Student: How does a small protein cover a mostly helical surface where leucines and methionines lie among polar and charged side chains? My target is a DNA-binding MltR family transcriptional regulator from Enterobacterales, and the binder is a 75-residue minibinder.

Target sequence: MTVFTEDQVLEMLSGQTNLNDFLHAANAILLSGIKQFLPHLFINNDEDIREFAVKPLLAKSGPLDSIDVSLRLIYALGKIKKPVYADILLFSQLDEHLKAGAEIVEFHEETAYEFIQNLSCVTDNTLMFQSVEKMKFAGFETFSKARYGNLVRTALSLAVTDLLKELTYECDADH

Starting binder: MRETLELSTEVPEEQRPLGEEARRLARRVEDGAPDAEESARELVRTLRFLVFFNEAAEELLPELKREIGEALRRN

Co-folded model of the target and the binder:
């Protein structure tokens, strides 16, 4: 299994009908991207090290099978910038928060809008953020709750693709 | 691509900057600018967002994606 394409990510996320399920899927996608990126941080190519140390660290239920731990390592090594780190962490934190609660959160609800307001990858995209605000504040007489919810889901889906792009390892062709 | 793009970017006045950005990105792609590949990615993303303000654009998106890819290959 390899890195998801942008279209695959968008298709996977378009099927999520509420924020809870969306965040669960999004965080699985982000963790997969992190786990594809992490091996490139280990400079030793020794087969025994890869098999007996790196592989167990990245394995299911291993210590790096966690967004929080893996993300801090990547950030501490200078491989992602602070806004990217903060945004991915927010996705992980809200997913954990919603898992602990009993309530299903819909995309049109205030919780989803507040989440968008805290994402740098969305708010720094002025056209995207302003479009979400304009539809929200135009009122549901002008745009239905369902249409607004789908806009919110699309904005969050595009945010996930942006964050995944920041986790893409790039090999210098001149090495 | 121009005629299909114009139909897809006909949005309410308050969303006109979104349509203008899509047209700017399309010109970068067609002209083979140094950032044409990134512009094409951003264009498709912008069009995915525009469908919520122009329902006709949803039907046109697959054709536009194909035309964008063809424009990239020409340059």
């Amino acid at each position: 299994m390899t890195v998801f394409t942008e279209d695959q990510v968008l298709e996977m996320l378009s099927g999520q009908t509420n924020l809870n399920d969306f965040l669960h899927a999004a965080n699985a996608i982000l963790l997969s991207g992190i786990k594809q990126f992490l091996p490139h941080l280990f400079i030793n190519n020794d087969e025994d090290i890869r098999e007996f140390a790196v592989k167990p660290l990245l394995a299911k239920s291993g210590p790096l099978d966690s967004i929080d731990v893996s993300l801090r390592l990547i950030y501490a090594l200078g491989k992602i910038k602070k806004p990217v780190y903060a945004d991915i962490l927010l996705f992980s934190q809200l997913d954990e928060h919603l898992k602990a609660g009993a309530e299903i959160v819909e995309f049109h609800e205030e919780t989803a809008y507040e989440f968008i307001q805290n994402l740098s990858c969305v708010t720094d995209n002025t056209l995207m953020f302003q479009s979400v605000e304009k539809m929200k504040f135009a009122g549901f007489e002008t745009f239905s709750k369902a249409r607004y919810g789908n806009l919110v889901r699309t904005a969050l889906s595009l945010a996930v693709t942006d964050l995944l792009k920041e986790l893409t390892y790039e090999c210098d062709a001149d090495h | 691509m121009r005629e299909t793009l114009e139909l897809s970017t006909e949005v309410p006045e308050e969303q006109r900057p979104l349509g203008e950005e899509a047209r700017r990105l399309a010109r970068r792609v067609e002209d083979g600018a140094p950032d044409a590949e990134e512009s094409a990615r951003e264009l498709v993303r912008t069009l995915r967002f525009l469908v919520f303000f122009n329902e006709a654009a949803e039907e046109l998106l697959p054709e536009l994606k194909r035309e964008i890819g063809e424009a990239l290959r020409r340059n």

Tutor: It has to bury nonpolar surface without stranding polar groups away from water or a partner. Every structure and outcome we discuss comes from computation, so each is plausible but unconfirmed by experiment. We compare each variant with the parent, meaning the best design so far.

Student: Take p.Arg48Leu. In the binder's third helix, Arg48 forms a salt bridge with target Asp7 and rests against target Leu10. What happens?

Tutor: The calculation strongly disfavors it, and the parent stays. No reliable bound arrangement emerges, so there are no new contacts to interpret. Perhaps a short, branched leucine lacks the reach or flat surface needed here.

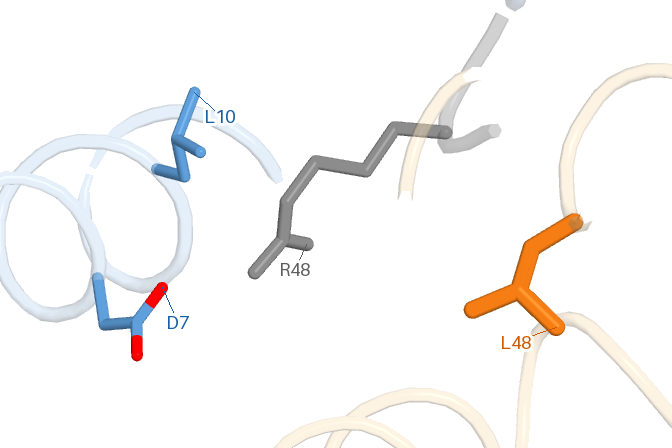
The p.Arg48Leu variant is overlaid on the parent's pose near target Asp7 and Leu10, with the old side chain gray, the new one orange and target residues blue. Dashes in these pictures mark polar contacts in a single prediction; only those that persist from model to model count as bonds in the text.

Student: What about p.Arg48Tyr/p.Phe52His? The same arginine changes, along with Phe52, which lies against target Asn150, Leu151 and Thr154.

Tutor: This pair is predicted to stabilize the complex and becomes the parent. Tyr48 keeps the Leu10 contact without the salt bridge. His52 retains the phenylalanine's neighbors, adding a hydrogen bond to Thr154 and a backbone hydrogen bond with target Arg147. A polar ring plausibly suits this partly polar patch, though neither mutation can take the credit alone.

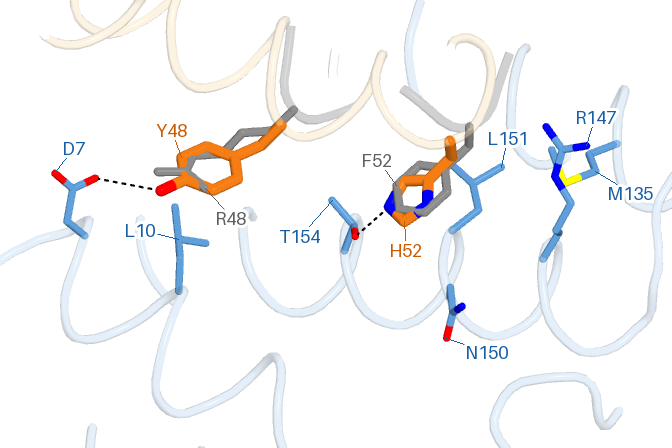
Mutations p.Arg48Tyr/p.Phe52His appear with target residues including Asp7, Leu10, Arg147 and Thr154.

Student: In the same helix, Phe49 contacts target Met128, Ser131, Val132 and Leu151. How does p.Phe49Met fare?

Tutor: It is predicted to be beneficial and is carried forward. Met49 keeps Met128 and Leu151, and trades the others for target Thr154, Ala155 and Leu158. Binder Leu18 also loses its packing against target Leu127. Methionine is flexible yet still nonpolar, so it may follow this largely hydrophobic surface better than a rigid ring.

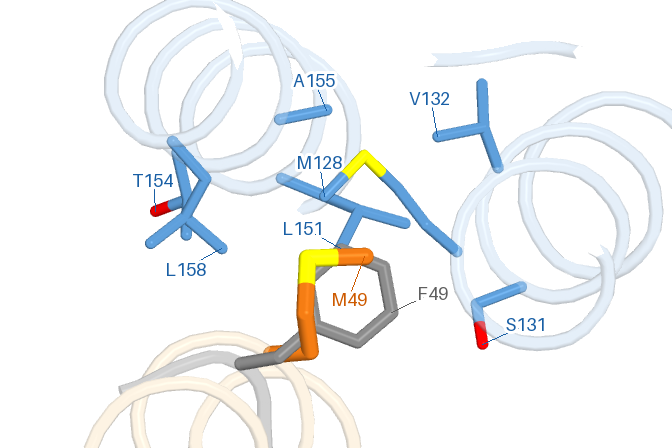
The p.Phe49Met site is shown among target Met128, Ser131, Val132, Leu151, Thr154, Ala155 and Leu158.

Student: And p.Tyr48Phe, which removes the hydroxyl from the ring beside target Leu10?

Tutor: That is predicted to be neutral, so tyrosine stays. Phenylalanine meets Leu10 too, suggesting that the ring supplies the contact and the hydroxyl adds little.

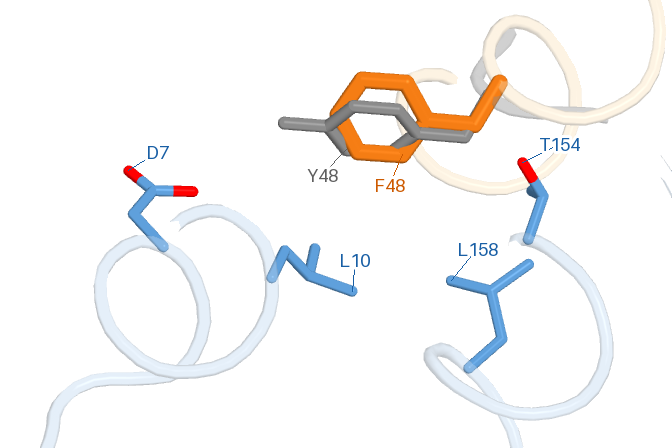
Target Asp7, Leu10, Thr154 and Leu158 are drawn around p.Tyr48Phe.

Student: Consider p.Leu18Asn/p.His52Met. Leu18, in the second helix, only grazes target Leu127 and Ser131. His52 sits against target Asn150 and Leu151 and hydrogen bonds to Thr154.

Tutor: The variant is predicted to be highly deleterious and is dropped. The binder can no longer be placed with confidence. Methionine cannot reproduce histidine's hydrogen bonding, and asparagine often weakens helices, so either change could be responsible.

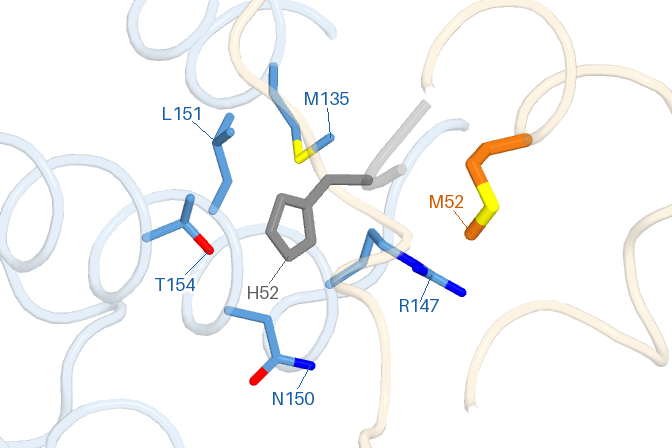
The p.His52Met mutation is overlaid on the parent's pose beside target Met135, Arg147, Asn150, Leu151 and Thr154.

Student: What does p.Phe53Tyr/p.Glu55Leu do? Phe53, in the third helix, nestles among target Ser131, Met135, Phe143 and Leu151. Glu55, in the fourth, forms a salt bridge with target Arg147.

Tutor: It is predicted to destabilize the complex greatly, and the parent stands. Tyr53 keeps Met135 and Phe143 and gains a backbone hydrogen bond with Arg147, but loses Ser131 and Leu151. Leu55 hardly reaches Arg147. The hydroxyl may fit poorly among nonpolar neighbors, although the salt bridge disappears at the same time.

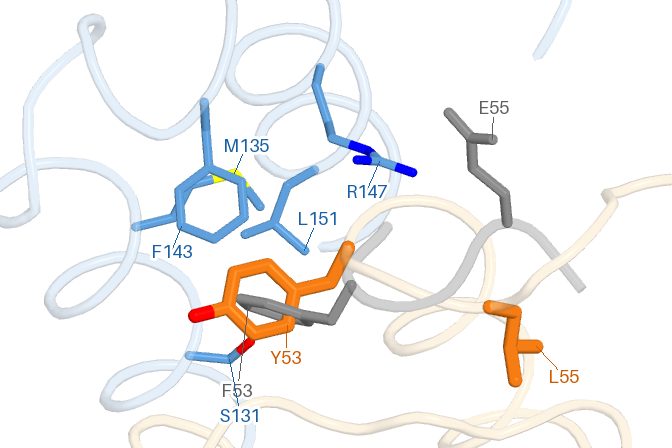
Mutations p.Phe53Tyr/p.Glu55Leu are shown with target Ser131, Met135, Phe143, Arg147 and Leu151.

Student: What if only that partner of target Arg147 changes, as in p.Glu55Ala?

Tutor: The predicted effect is neutral, and Glu55 is retained. Alanine makes only marginal contact with Arg147, so the salt bridge seems dispensable. The previous loss therefore more likely comes from Tyr53, from leucine itself at binder position 55, or from both.

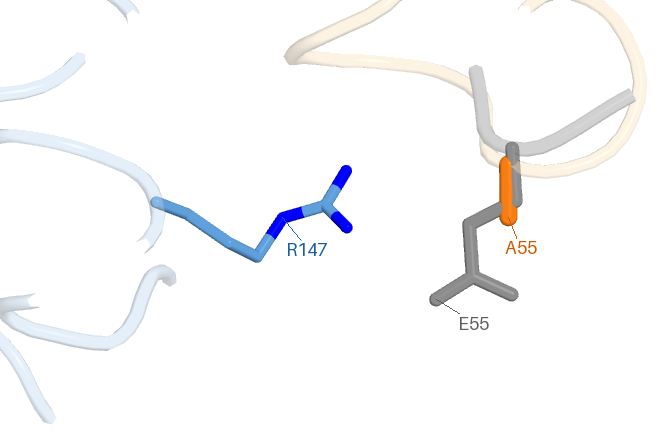
The p.Glu55Ala site is drawn beside target Arg147.

Student: How about p.Leu7Lys/p.Ser8Ala/p.Gln15Met? Leu7 and Ser8, in the first helix, have no lasting target contact, while the loop residue Gln15 just brushes target Lys134.

Tutor: The calculation favors this variant, and all three mutations enter the parent. Met15 settles against target Ser131 and Lys134, possibly using the hydrocarbon stretch of the lysine. Binder Lys7 and Ala8 still make no steady contact, but they could help their own helix, so the gain cannot be assigned to Met15 alone.

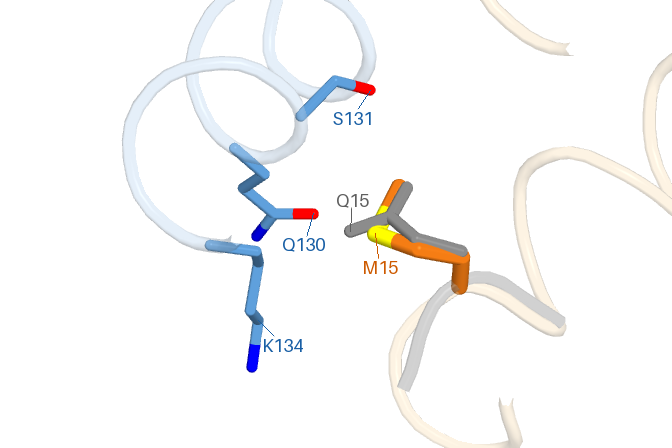
The p.Gln15Met mutation appears with target Gln130, Ser131 and Lys134.

Student: Then take p.Met15Leu/p.His52Phe. It replaces that methionine on target Ser131 and Lys134, and the histidine bonded to target Thr154.

Tutor: It is strongly disfavored by the calculation and is set aside. Leu15 holds only Lys134. Phe52 contacts target Arg147, Asn150, Leu151 and Thr154, with a backbone hydrogen bond to Arg147, but its ring cannot hydrogen bond to Thr154. Binder Arg45 also loses its salt bridge with target Glu6. Any of these losses might contribute.

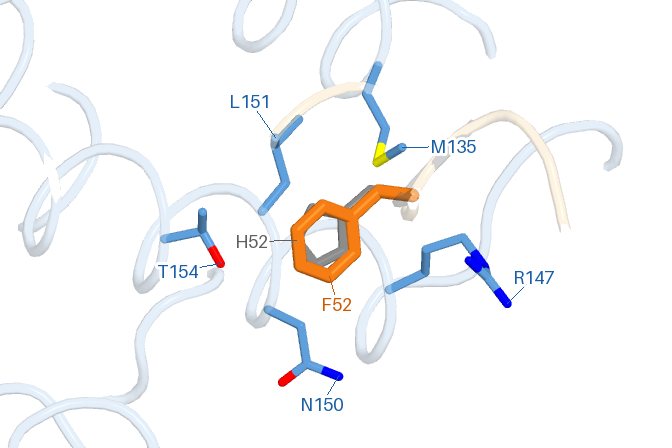
Target Met135, Arg147, Asn150, Leu151 and Thr154 surround p.His52Phe.

Student: Binder Met49 touches target Met128, Leu151, Thr154, Ala155 and Leu158. What follows from p.Met49Gln?

Tutor: It is predicted to be deleterious, so methionine remains. Glutamine keeps only the Met128 contact. The two side chains are similar in length and flexibility, which points to polarity: an amide is costly to strip of water in a mostly nonpolar pocket.

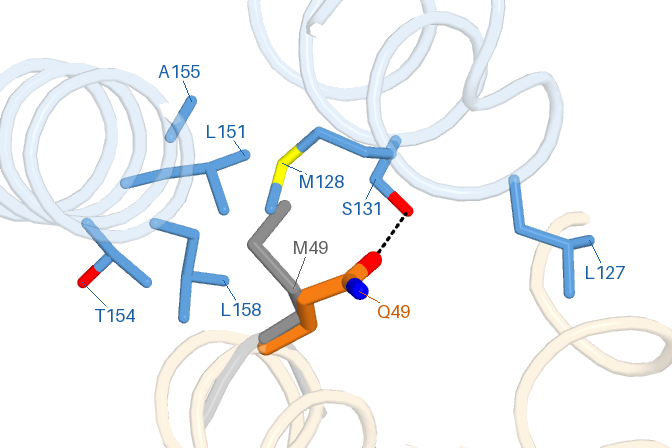
The p.Met49Gln site is shown with target residues including Met128, Leu151, Ala155 and Leu158.

Student: And p.Leu18Asp/p.Glu38Pro? Leu18 has its glancing contacts with target Leu127 and Ser131, and Glu38, in the third helix, pairs with target Lys165.

Tutor: These are predicted to destabilize the complex severely, and neither is kept. No dependable binding geometry results. Proline removes a backbone hydrogen bond donor, and aspartate puts charge where a nonpolar helical residue sits, so damage to the binder's fold is one possible cause.

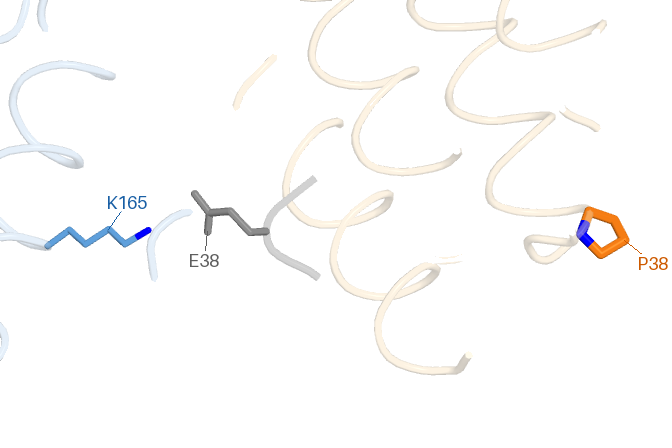
The p.Glu38Pro mutation is overlaid on the parent's pose next to target Lys165.

Student: What about p.Pro17Ala/p.His52Phe/p.Phe53Tyr? Pro17, in the second helix, skims target Leu127. His52 bonds to target Thr154, and Phe53 meets target Ser131, Met135, Phe143 and Leu151.

Tutor: The calculation disfavors it by a wide margin, leaving the parent unchanged. Ala17 still skims Leu127, and Phe52 packs without the Thr154 hydrogen bond. Tyr53 hydrogen bonds to the backbone of Ser131 and Met135 but leaves Leu151. Binder Leu18 regains packing on Leu127, while binder Arg45 loses its bond to the backbone of target Leu158. The new hydrogen bonds apparently do not repay what is lost, though no single cause is isolated.

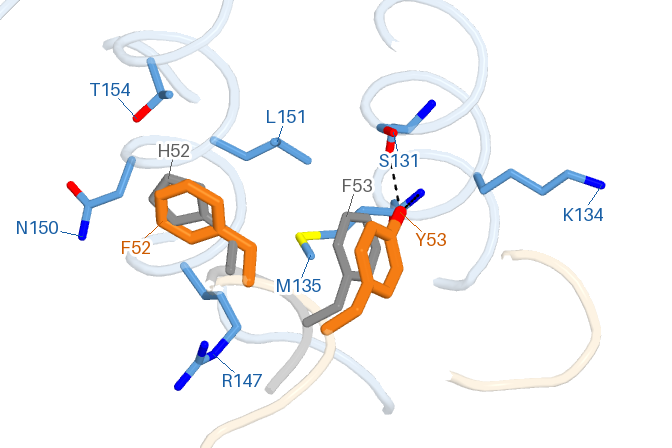
Mutations p.His52Phe/p.Phe53Tyr appear with target residues including Ser131, Met135, Leu151 and Thr154.

Student: Consider p.Arg41His/p.Met49Gln/p.His52Phe. Arg41, in the third helix, bridges target Glu6 and Asp162 and lies against target Lys165. Met49 fills its nonpolar pocket, and His52 bonds to target Thr154.

Tutor: This is predicted to be deleterious and is not adopted. The binder shifts, with His41 hydrogen bonding to target Asp7 and Gln49 scarcely meeting the target. Phe52 moves into the methionine's former pocket, among target Met128, Leu151, Ala155 and Leu158. Binder Met15 exchanges target Ser131 and Lys134 for Leu127. The pocket may be recruiting another nonpolar group at the expense of contacts elsewhere.

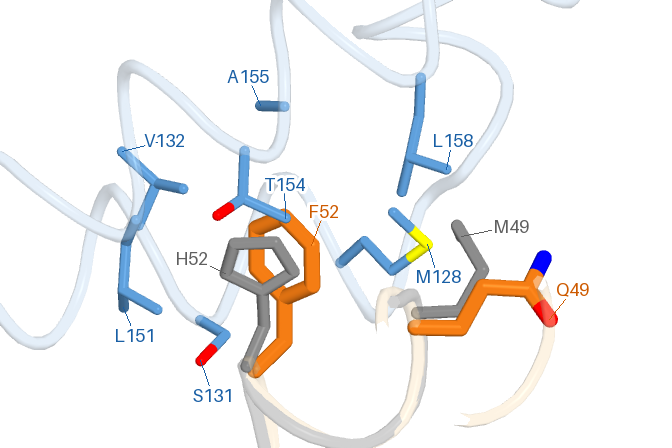
The parent is overlaid on the new pose at p.Met49Gln/p.His52Phe, with target residues including Met128, Val132, Leu151 and Leu158.

Student: How does p.Glu10Gln/p.Arg45Gln fare? Glu10 lies in a loop with no steady target contact. Arg45, in the third helix, forms salt bridges with target Glu6 and Asp162, and hydrogen bonds to target Thr161 and the backbone of Leu158.

Tutor: It is predicted to stabilize the complex and becomes the parent. Gln45 rests on Leu158 and hydrogen bonds to Asp162, while Gln10 still has no regular partner. The contacts do not readily explain a gain, since salt bridges are lost. Glutamine might ease the crowding of positive charge near binder Arg41 and target Lys165, but the loop mutation could also matter.

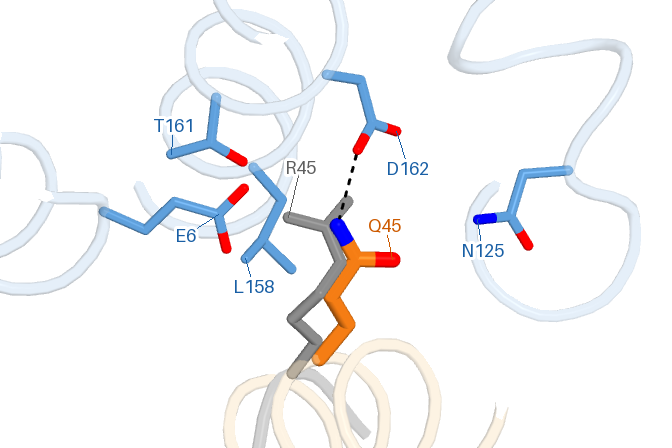
The p.Arg45Gln site is drawn with target Glu6, Asn125, Leu158, Thr161 and Asp162.

Student: What of p.Glu14Arg/p.Glu21Arg? The loop residue Glu14 makes a backbone hydrogen bond with target Lys134, and Glu21, in the second helix, leans on target Leu127.

Tutor: The pair is predicted to be strongly deleterious, so both glutamates stay. Arg21 still meets Leu127, but Arg14 loses the hydrogen bond and only brushes target Lys134, Ala138 and Thr142. Positive charge near that lysine may unsettle the loop, although the two charge reversals cannot be separated.

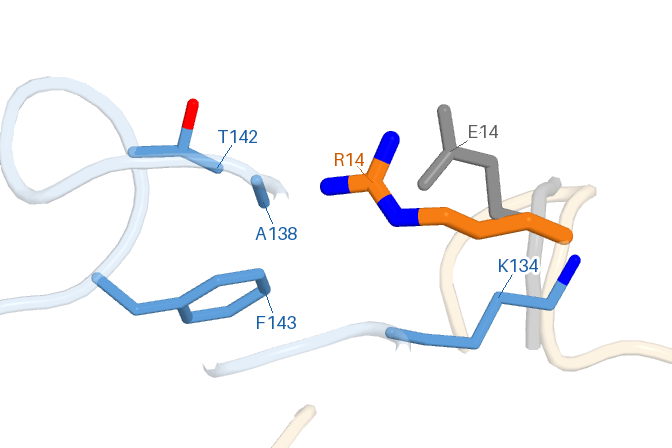
Target Lys134, Ala138, Thr142 and Phe143 are shown around p.Glu14Arg.

Student: And p.Gln45Arg/p.Met49Gln/p.His52Phe? Gln45 bonds to target Asp162, Met49 contacts target Met128, Leu151, Ala155 and Leu158, and His52 bonds to target Thr154 and Arg147.

Tutor: It is predicted to destabilize the complex substantially, and the parent is kept. Arg45 recovers its salt bridges but sits near the like charge of target Lys165. The binder shifts again, with Phe52 entering the pocket that Gln49 largely vacates. Binder Glu14 and Met15 lose their hold on target Lys134, and new contacts from Met15 and binder Tyr48 apparently do not compensate. Both shifted variants share Gln49 and Phe52, suggesting that this combination drives the movement.

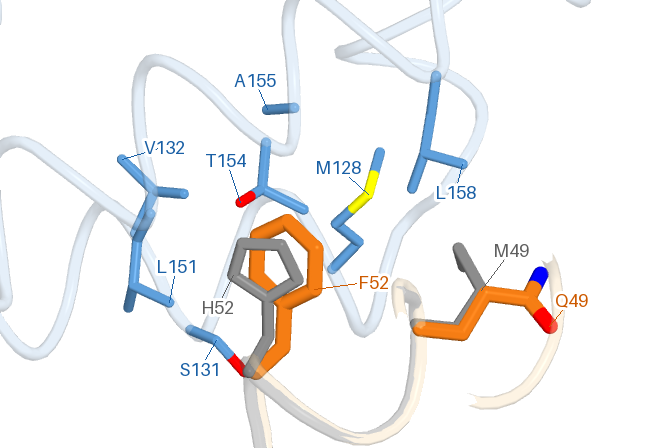
The parent is overlaid on this variant's pose at p.Met49Gln/p.His52Phe, with target residues including Met128, Ser131, Leu151 and Ala155.

Student: Which design is best overall?

Tutor: It carries p.Leu7Lys/p.Ser8Ala/p.Glu10Gln/p.Gln15Met/p.Arg45Gln/p.Arg48Tyr/p.Phe49Met/p.Phe52His. The calculation strongly favors it over the start, and its interface is predicted with confidence.

Final binder: MRETLEKATQVPEEMRPLGEEARRLARRVEDGAPDAEESARELVQTLYMLVHFNEAAEELLPELKREIGEALRRN

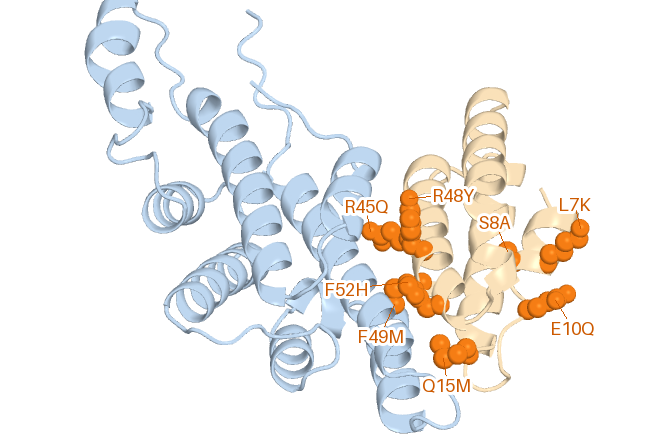
The whole final complex shows the target in pale blue and the binder in pale orange, with side chains that differ from the start as orange spheres.

Student: So what does this target want from a binder?

Tutor: The predictions favor an interface carried by the binder's third helix. They prefer flexible, nonpolar methionine at position 49, against target Met128, Leu151 and Leu158, and accept either tyrosine or phenylalanine at 48, against target Leu10. On evidence from combined mutations, they also favor a hydrogen-bonding histidine at 52 for target Thr154, phenylalanine at 53 for target Met135 and Phe143, and neutral glutamine at 45 for target Asp162.

Around that core, the favored design keeps binder Arg41 paired with target Glu6 and Asp162, and binder Glu14 and Met15 against target Lys134, while the salt bridge from binder Glu55 appears optional. The predictions argue against leucine at 48 and glutamine at 49. More tentatively, they discourage phenylalanine at 52, tyrosine at 53, arginines at 14 and 21 together, polar replacements at 18 and proline at 38.